An isoleucine on one of the target's helices stands out at this site, with side chains from the binder's second helix gathered around it. The target is a histidine phosphatase family protein from Eubacteriales, possibly just one domain of it, and its partner is a 63-residue minibinder.

Target sequence: MDRKITFYVTRHGETMYNILNKVQGWSDTPLTPRGIKIARLLGKGLKNIYFVAAYSSDSGRAVETAEIILNESGNKQIKLYRDKRLREWGFGSLEGESNKNFLNIILQEMPDVSIAQLNYNLPQISEVVVRSDTIAWAEDFYTIETRLKSVFKNMADTISPSGGGDVLIVTHAFTIKTLIFIFAKHRLNEVTNIENASITKIVYENGNFQISDINNTQYIG

Starting binder: DEFQDNFRALIAAGKTPEEIVDAQRPIFIEDLRDWLGDPDDDESDDEALELFNGVMERWLAAA

In silico complex, binder last:
């Protein structure tokens, strides 16, 4: 019988590209002063949780957010594992593009889909990104889905036999939407945006992953 | 989906393209704000309006 794991999955703090409204996948910009403050608030909101493990993407914005959260929550001694499988979507040549022009490209190629329906259509969005990419670095949806399933399976296989418990994950907006697509597709209607430093809970129990909470901002105060 | 449902209702009611564009603009801007997470998106933002106008042109052409 597998021991229960609760993954506290958060989006990194606000960055320079977030303020500039630019596509940020594998490109990486610094946390803003507000981004640092919000990461500290999240850490304080998590102070009563002992994390048995902590993971982030290898992007600097996610690593720094994770380090702030671990320090502020009283989990400073927990080793942070950086894992490339937790990265944001790779957007290829669209990196640094304005968010509105990115959205324009998507909506031109998906002309019968409204903005409100985009989160139900993540595979189609990925297909448009791959077609638009002039440098062949964008990830297709199969690659993204596969790496996310792989990392969550590996974490579960490591942690559940060791007693389970609470795990911190610091990752990115489209990655969190993709996790909801993988583990609770029917709940994608609850998602408009994944806010910086929000908590999405994924529960592993009896060999299964379920979403118990989405985009919860109450931990920040 | 408010944007899609309202668009279909206005087409069915025989509204003019101008009437449909005017009705859909605030719905689109709210959806844009929500999806991008940028509170500064509003009806005075030239880039947001340019995006909206392109969407409406395509939706009206397909109707």
């Amino acid at each position: 019988m597998d021991r229960k794991i609760t993954f506290y999955v958060t989006r990194h703090g606000e960055t320079m590209y977030n303020i500039l409204n630019k596509v940020q996948g594998w490109s990486d910009t610094p946390l803003t002063p507000r981004g640092i403050k919000i990461a500290r608030l999240l850490g304080k909101g998590l102070k009563n949780i002992y994390f048995v493990a902590a993971y982030s993407s290898d992007s600097g914005r996610a690593v720094e957010t994770a380090e702030i959260i671990l320090n502020e929550s009283g989990n400073k001694q927990i080793k942070l594992y950086r894992d490339k499988r937790l990265r944001e979507w790779g957007f290829g040549s669209l990196e640094g593009e304005s968010n509105k022009n990115f959205l324009n490209i998507i909506l031109q190629e998906m002309p019968d889909v409204s903005i409100a329906q985009l989160n139900y259509n993540l595979p189609q969005i990925s297909e448009v990104v791959v077609r638009s990419d002039t440098i062949a670095w964008a990830e297709d949806f199969y690659t993204i889905e596969t790496r996310l399933k792989s990392v969550f399976k590996n974490m579960a296989d490591t942690i559940s036999p060791s007693g389970g418990g609470d795990v911190l994950i610091v990752t990115h907006a489209f990655t969190i939407k993709t996790l909801i697509f993988i583990f609770a597709k029917h709940r994608l209607n609850e998602v408009t945006n994944i806010e910086n430093a929000s908590i999405t809970k994924i529960v592993y129990e009896n060999g299964n992953f379920q979403i118990s909470d989405i985009n919860n901002t109450q931990y920040i105060g | 989906d408010e944007f899609q449902d309202n668009f279909r209702a206005l087409i069915a009611a025989g509204k003019t393209p101008e009437e449909i564009v005017d009705a859909q603009r605030p719905i689109f801007i709210e959806d844009l704000r929500d999806w991008l997470g940028d509170p500064d998106d509003d009806e005075s933002d030239d880039e947001a309006l340019e995006l909206f106008n392109g969407v409406m042109e395509r939706w009206l052409a397909a109707a």

All structures and binding outcomes here are computed, and none was measured. Each step compares a swap in the binder with the parent sequence, meaning the best design so far.

## Step 1: Asp31 to phenylalanine

The swap p.Asp31Phe scores far below the parent sequence. Asp31, in binder helix 2, rests against target Ile115, and the ring keeps that contact while also reaching target Leu103 and Leu118. Binder Leu32, however, loses touch with Ile115. The position may need a polar side chain, since the extra hydrophobic contact does not pay off.

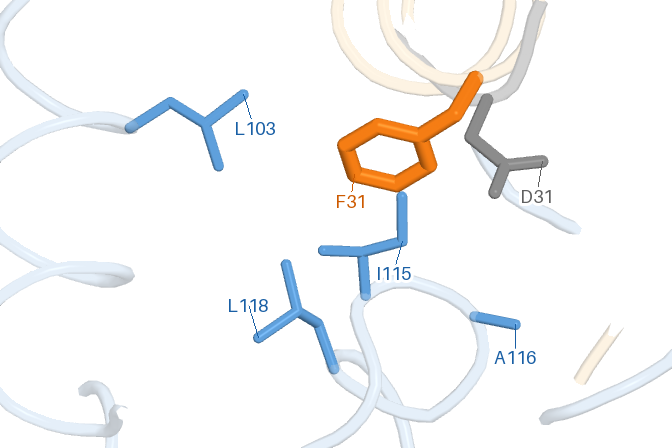
The p.Asp31Phe swap, with the old side chain in gray, the new one in orange, and target Leu103, Ile115, Ala116 and Leu118 in blue. Throughout, dashed lines are the polar contacts of just the one model drawn; the discussion ignores those that don't recur across predictions.

## Step 2: Leu32 to phenylalanine

Next door, p.Leu32Phe is predicted to destabilize the complex. The ring retains the leucine's contact with target Ile115 and adds target Leu103. Elsewhere, binder Asp41 and Asp45 lose their salt bridges to target Lys100, and binder Glu47 its hydrogen bond to target Ser98, so the added bulk may shift how the binder sits.

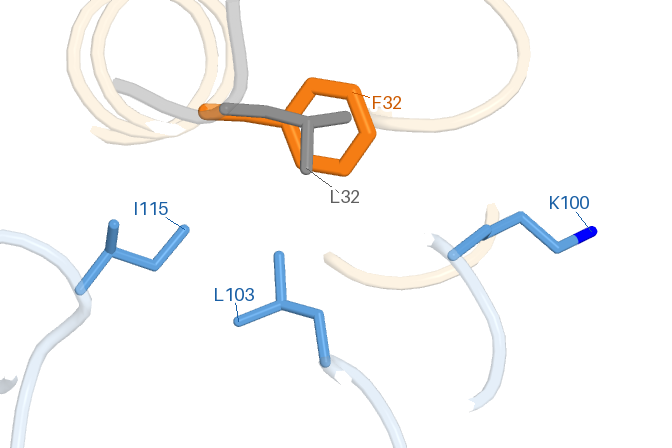
The p.Leu32Phe swap beside target Lys100, Leu103 and Ile115.

## Step 3: Glu30 to arginine

With p.Glu30Arg, the design scores above the parent sequence, and the swap is carried forward. Neither side chain makes steady contact with the target from this helix 2 position, though binder Asp34 gains a backbone hydrogen bond to target Thr192. The benefit is presumably indirect, perhaps from easing repulsion within a very acidic binder.

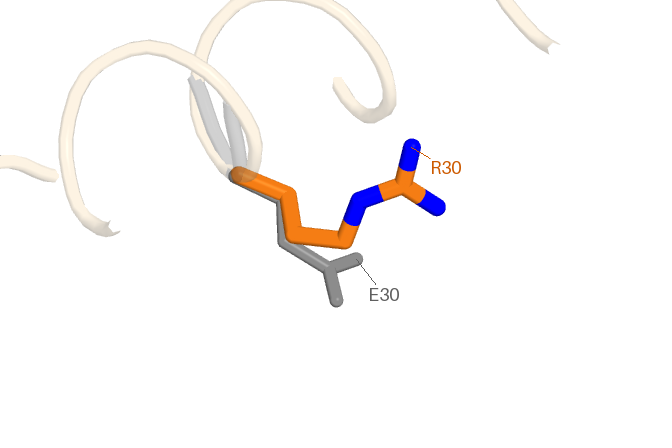
The p.Glu30Arg swap, with no target residue near enough to draw.

## Step 4: Trp35 to alanine

The swap p.Trp35Ala is predicted to destabilize the complex severely. From helix 2, the tryptophan nestles among target Leu103, Ile115, Leu118 and Phe174 and hydrogen-bonds to target Asn119. A methyl group can neither fill that space nor donate the bond. The variant cannot be placed reliably on the target, which suggests that Trp35 is an anchor.

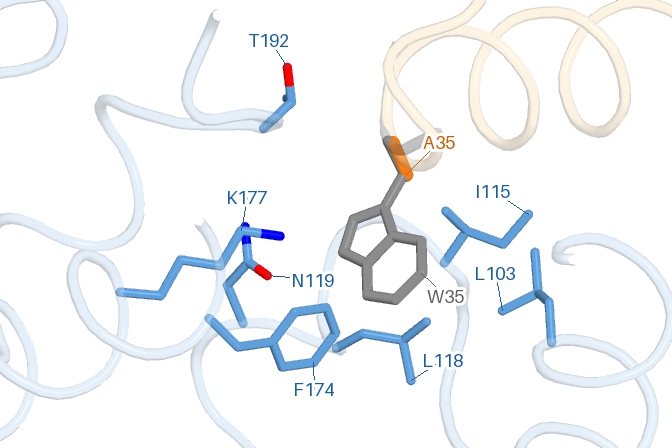
The p.Trp35Ala variant laid onto the earlier pose, with target residues including Leu103, Ile115, Leu118, Asn119 and Phe174.

## Step 5: Ala48 to glutamate

In helix 3, p.Ala48Glu scores about level with the parent sequence and is not kept. Alanine sits against target Lys100, whereas glutamate only grazes it and forms no salt bridge. Binder Asp38 also loses its hydrogen bond to target Asn21. Opposite charges placed near each other do not necessarily pair up.

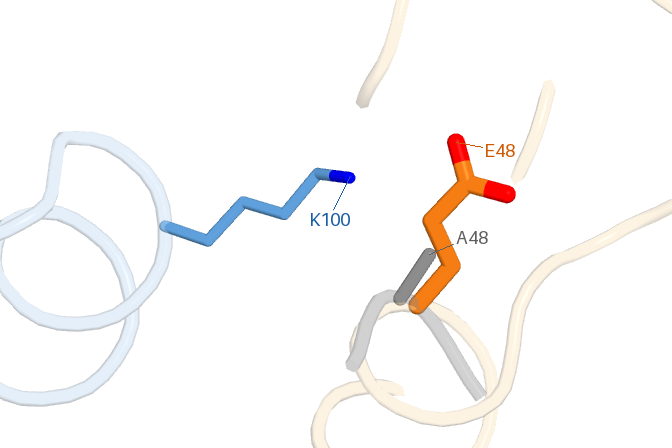
The p.Ala48Glu swap next to target Lys100.

## Step 6: Gln4 to aspartate

Predicted stability is essentially unchanged by p.Gln4Asp, so Gln4 stays. The glutamine, in helix 1, merely brushes target Asp112 and Gln117, and aspartate has no lasting contact. There seems to be little to lose at this peripheral position.

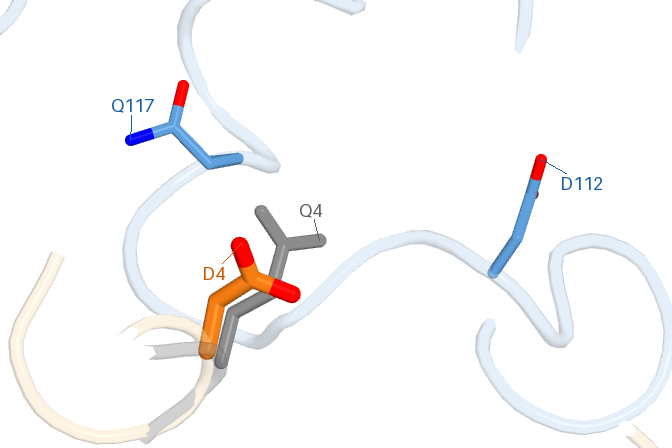
The p.Gln4Asp swap near target Asp112 and Gln117.

## Step 7: Leu51 to tryptophan

The p.Leu51Trp variant lands far below the parent sequence. Leu51, in helix 3, lies against target Leu103 and Asn104, and tryptophan trades Leu103 for target Lys100. Binder Trp35 loses its hydrogen bond to target Asn119, and binder Asp45 its salt bridge to Lys100. The indole is probably too large to fit without disturbing the wider interface.

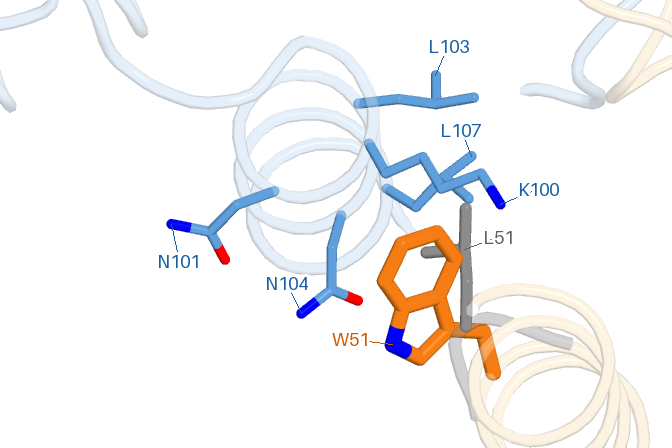
The p.Leu51Trp swap with target Lys100, Asn101, Leu103, Asn104 and Leu107.

## Step 8: Asp31 to methionine

A large destabilization is predicted for p.Asp31Met. Methionine keeps the aspartate's contact with target Ile115 and adds target Ala116, while binder Leu36 comes away from target Leu103. A flexible chain fares as poorly as the rigid ring did, which points to a preference for aspartate's charge or small size.

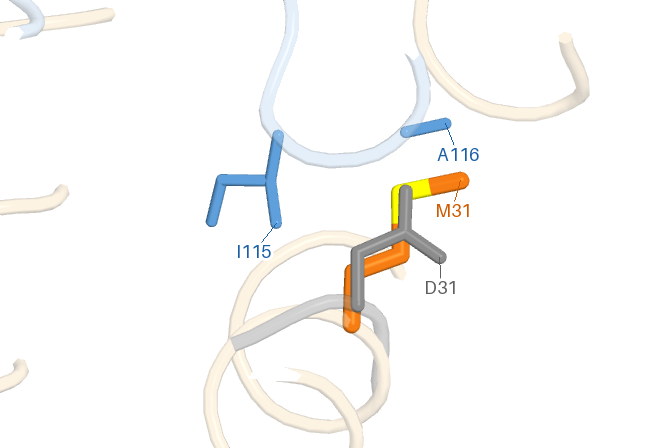
The p.Asp31Met swap beside target Ile115 and Ala116.

## Step 9: Asp38 to leucine

The swap p.Asp38Leu scores far below the parent sequence. Asp38, in the loop after helix 2, hydrogen-bonds to target Asn21, while the leucine variant has no trustworthy docked arrangement. That bond disappeared at no apparent cost in step 5, so the aspartate may matter more for shaping the loop or keeping it solvated.

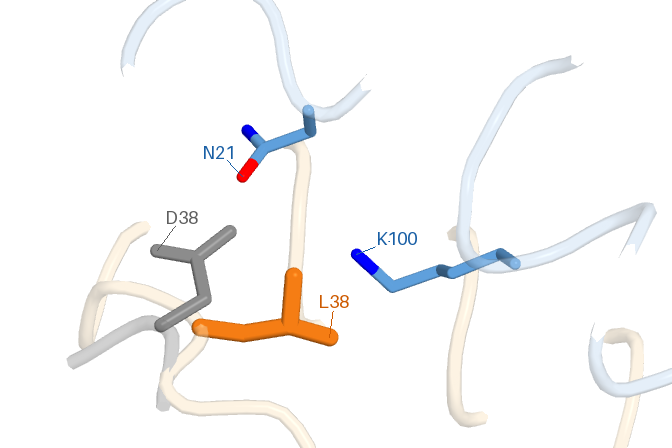
The p.Asp38Leu variant overlaid on the earlier pose, near target Asn21 and Lys100.

## Step 10: Leu32 to phenylalanine, with Arg30

Repeated with Arg30 in place, p.Leu32Phe again scores below the parent sequence. This time the ring leaves target Ile115 for target Lys100 and Leu103, and the binder's hydrogen bonds to target Thr192, Asn21 and Ser98 are lost. In both backgrounds, the bulkier residue appears to unsettle polar contacts elsewhere.

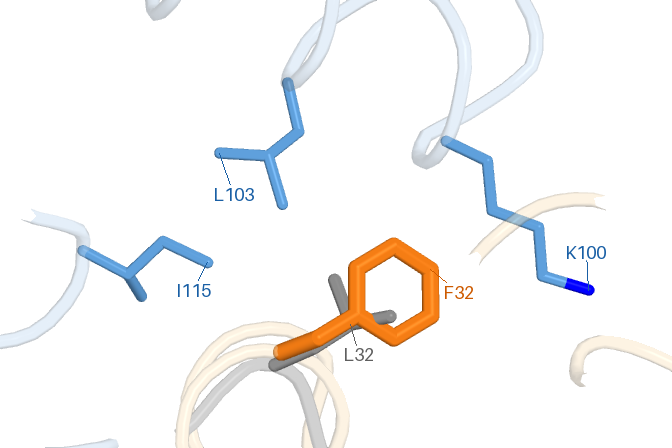
The p.Leu32Phe swap shown with target Lys100, Leu103 and Ile115.

## Step 11: Phe28 to tryptophan

In helix 2, p.Phe28Trp is predicted to destabilize the complex greatly. Either ring touches target Ile115, but with tryptophan the hydrogen bonds from binder Trp35 to target Asn119 and from binder Asp38 to target Asn21 disappear. The larger ring may nudge the helix out of position.

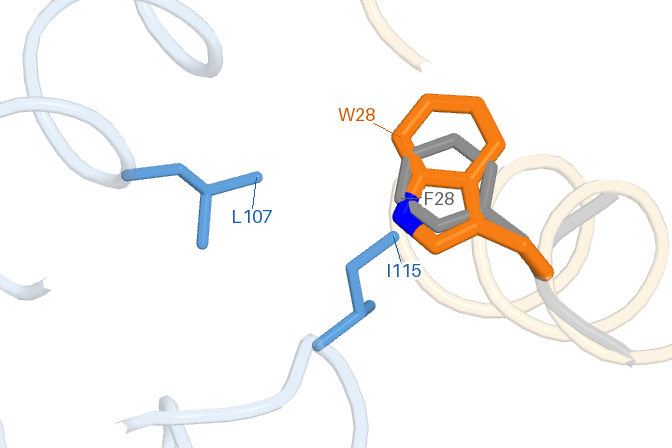
The p.Phe28Trp swap alongside target Leu107 and Ile115.

## Step 12: Leu51 to methionine

The p.Leu51Met variant roughly ties with the parent sequence and is not adopted. Methionine preserves the leucine's contacts with target Leu103 and Asn104 and extends to target Lys100, while binder Glu47 loses its bond to target Ser98. A hydrophobic chain of similar volume seems to be tolerated.

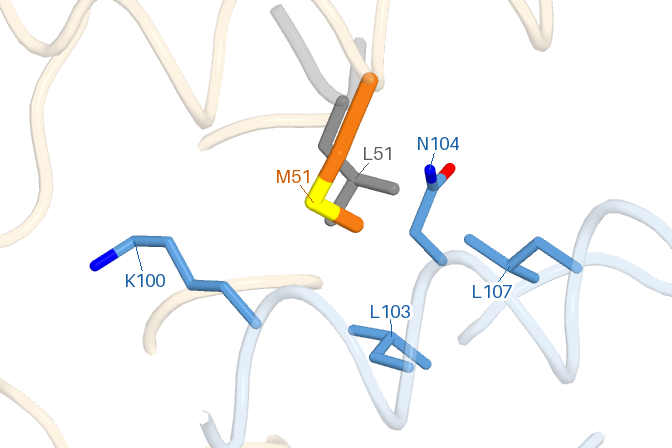
The p.Leu51Met swap with target Lys100, Leu103, Asn104 and Leu107.

## Step 13: Leu51 to glutamate

With p.Leu51Glu, the design falls far below the parent sequence. Glutamate hydrogen-bonds to the backbone of target Asn104 and touches target Leu107, but gives up target Leu103. Binder Asp34 parts from target Thr192, and binder Trp35 loses its bond to target Asn119. The new hydrogen bond probably cannot repay the cost of partly burying a charge.

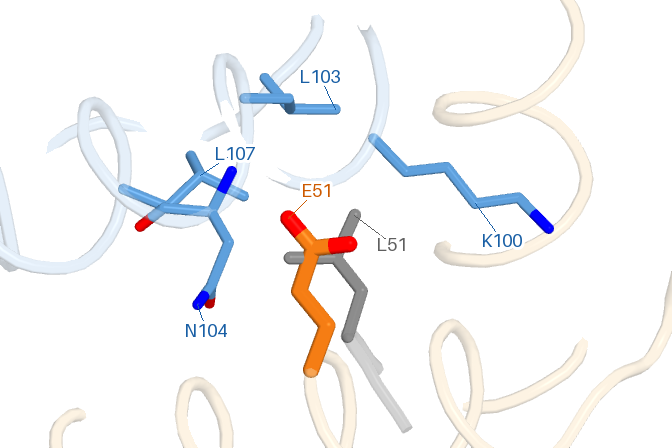
The p.Leu51Glu swap facing target Lys100, Leu103, Asn104 and Leu107.

## Step 14: Leu51 to isoleucine

The swap p.Leu51Ile is predicted to stabilize the complex and joins Arg30 in the parent sequence. Isoleucine keeps target Asn104 and exchanges target Leu103 for Lys100, while binder Leu32 moves from target Ile115 to Leu103. Tryptophan had the same partners at position 51, so these alone do not explain the gain. The compact, branched shape may simply fit better.

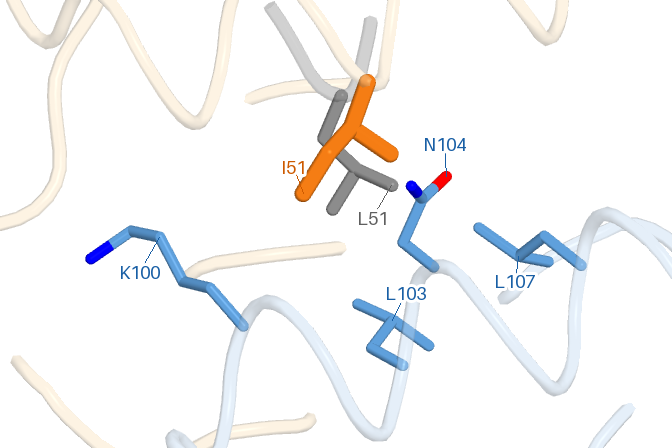
The p.Leu51Ile swap beside target Lys100, Leu103, Asn104 and Leu107.

## Step 15: Asp41 to isoleucine

The p.Asp41Ile variant scores above the parent sequence and replaces it. In the loop between helices 2 and 3, aspartate's salt bridge with target Lys100 gives way to nonpolar contact with the same residue. Lysine has a long hydrocarbon stem, and covering it may be worth more here because binder Asp45 still pairs with the charged tip.

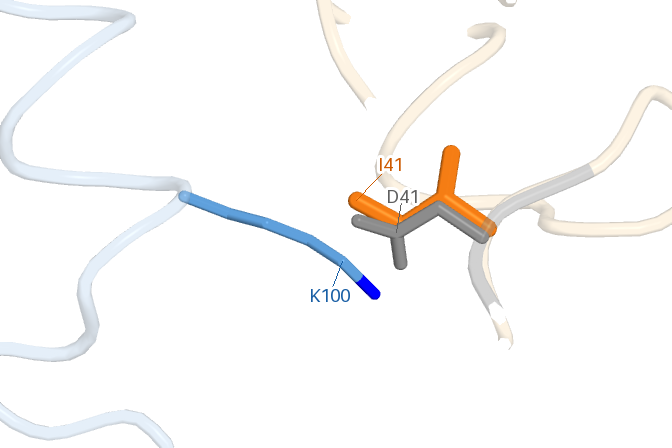
The p.Asp41Ile swap against target Lys100.

## The resulting design

The best design of the series is p.Glu30Arg + p.Asp41Ile + p.Leu51Ile. It scores far above the start, and its interface is predicted with confidence.

Final binder: DEFQDNFRALIAAGKTPEEIVDAQRPIFIRDLRDWLGDPDIDESDDEALEIFNGVMERWLAAA

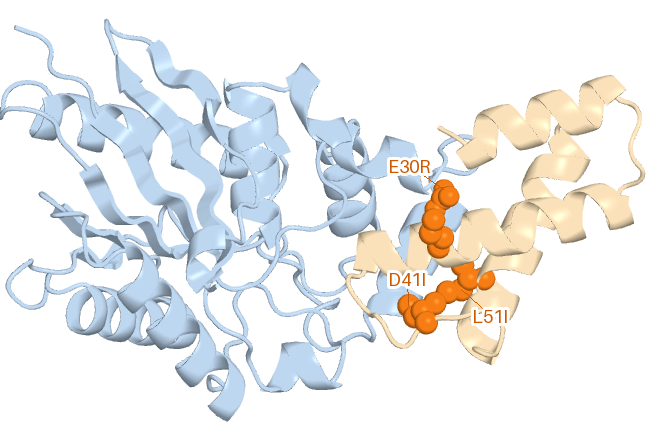
The whole final complex, with the target in pale blue, the binder in pale orange, and the side chains that differ from the start as orange spheres.

## What this target wants

The predictions favor a hydrophobic core on binder helix 2, built around Trp35 in the pocket formed by target Leu103, Ile115, Leu118 and Phe174. Every variant that loses its hydrogen bond to target Asn119 scores far lower. Nearby on the binder, Phe28 and Leu32 are preferred to larger aromatics, Asp31 to phenylalanine or methionine, and Arg30, outside the interface, to glutamate.

Around target Lys100, the favored arrangement combines a salt bridge from binder Asp45 with nonpolar contact from binder Leu36, Ile41 and Ile51. Position 51 suits a medium-sized hydrophobic residue, with isoleucine the best of those tried. Binder Val55, Arg58 and Trp59 extend the modelled interface, but their preferences are untested.

The swaps to avoid, by these predictions, are trimming Trp35 to alanine, adding bulk at 28, 32 or 51, putting an acid at 51, and making Asp31 or Asp38 hydrophobic.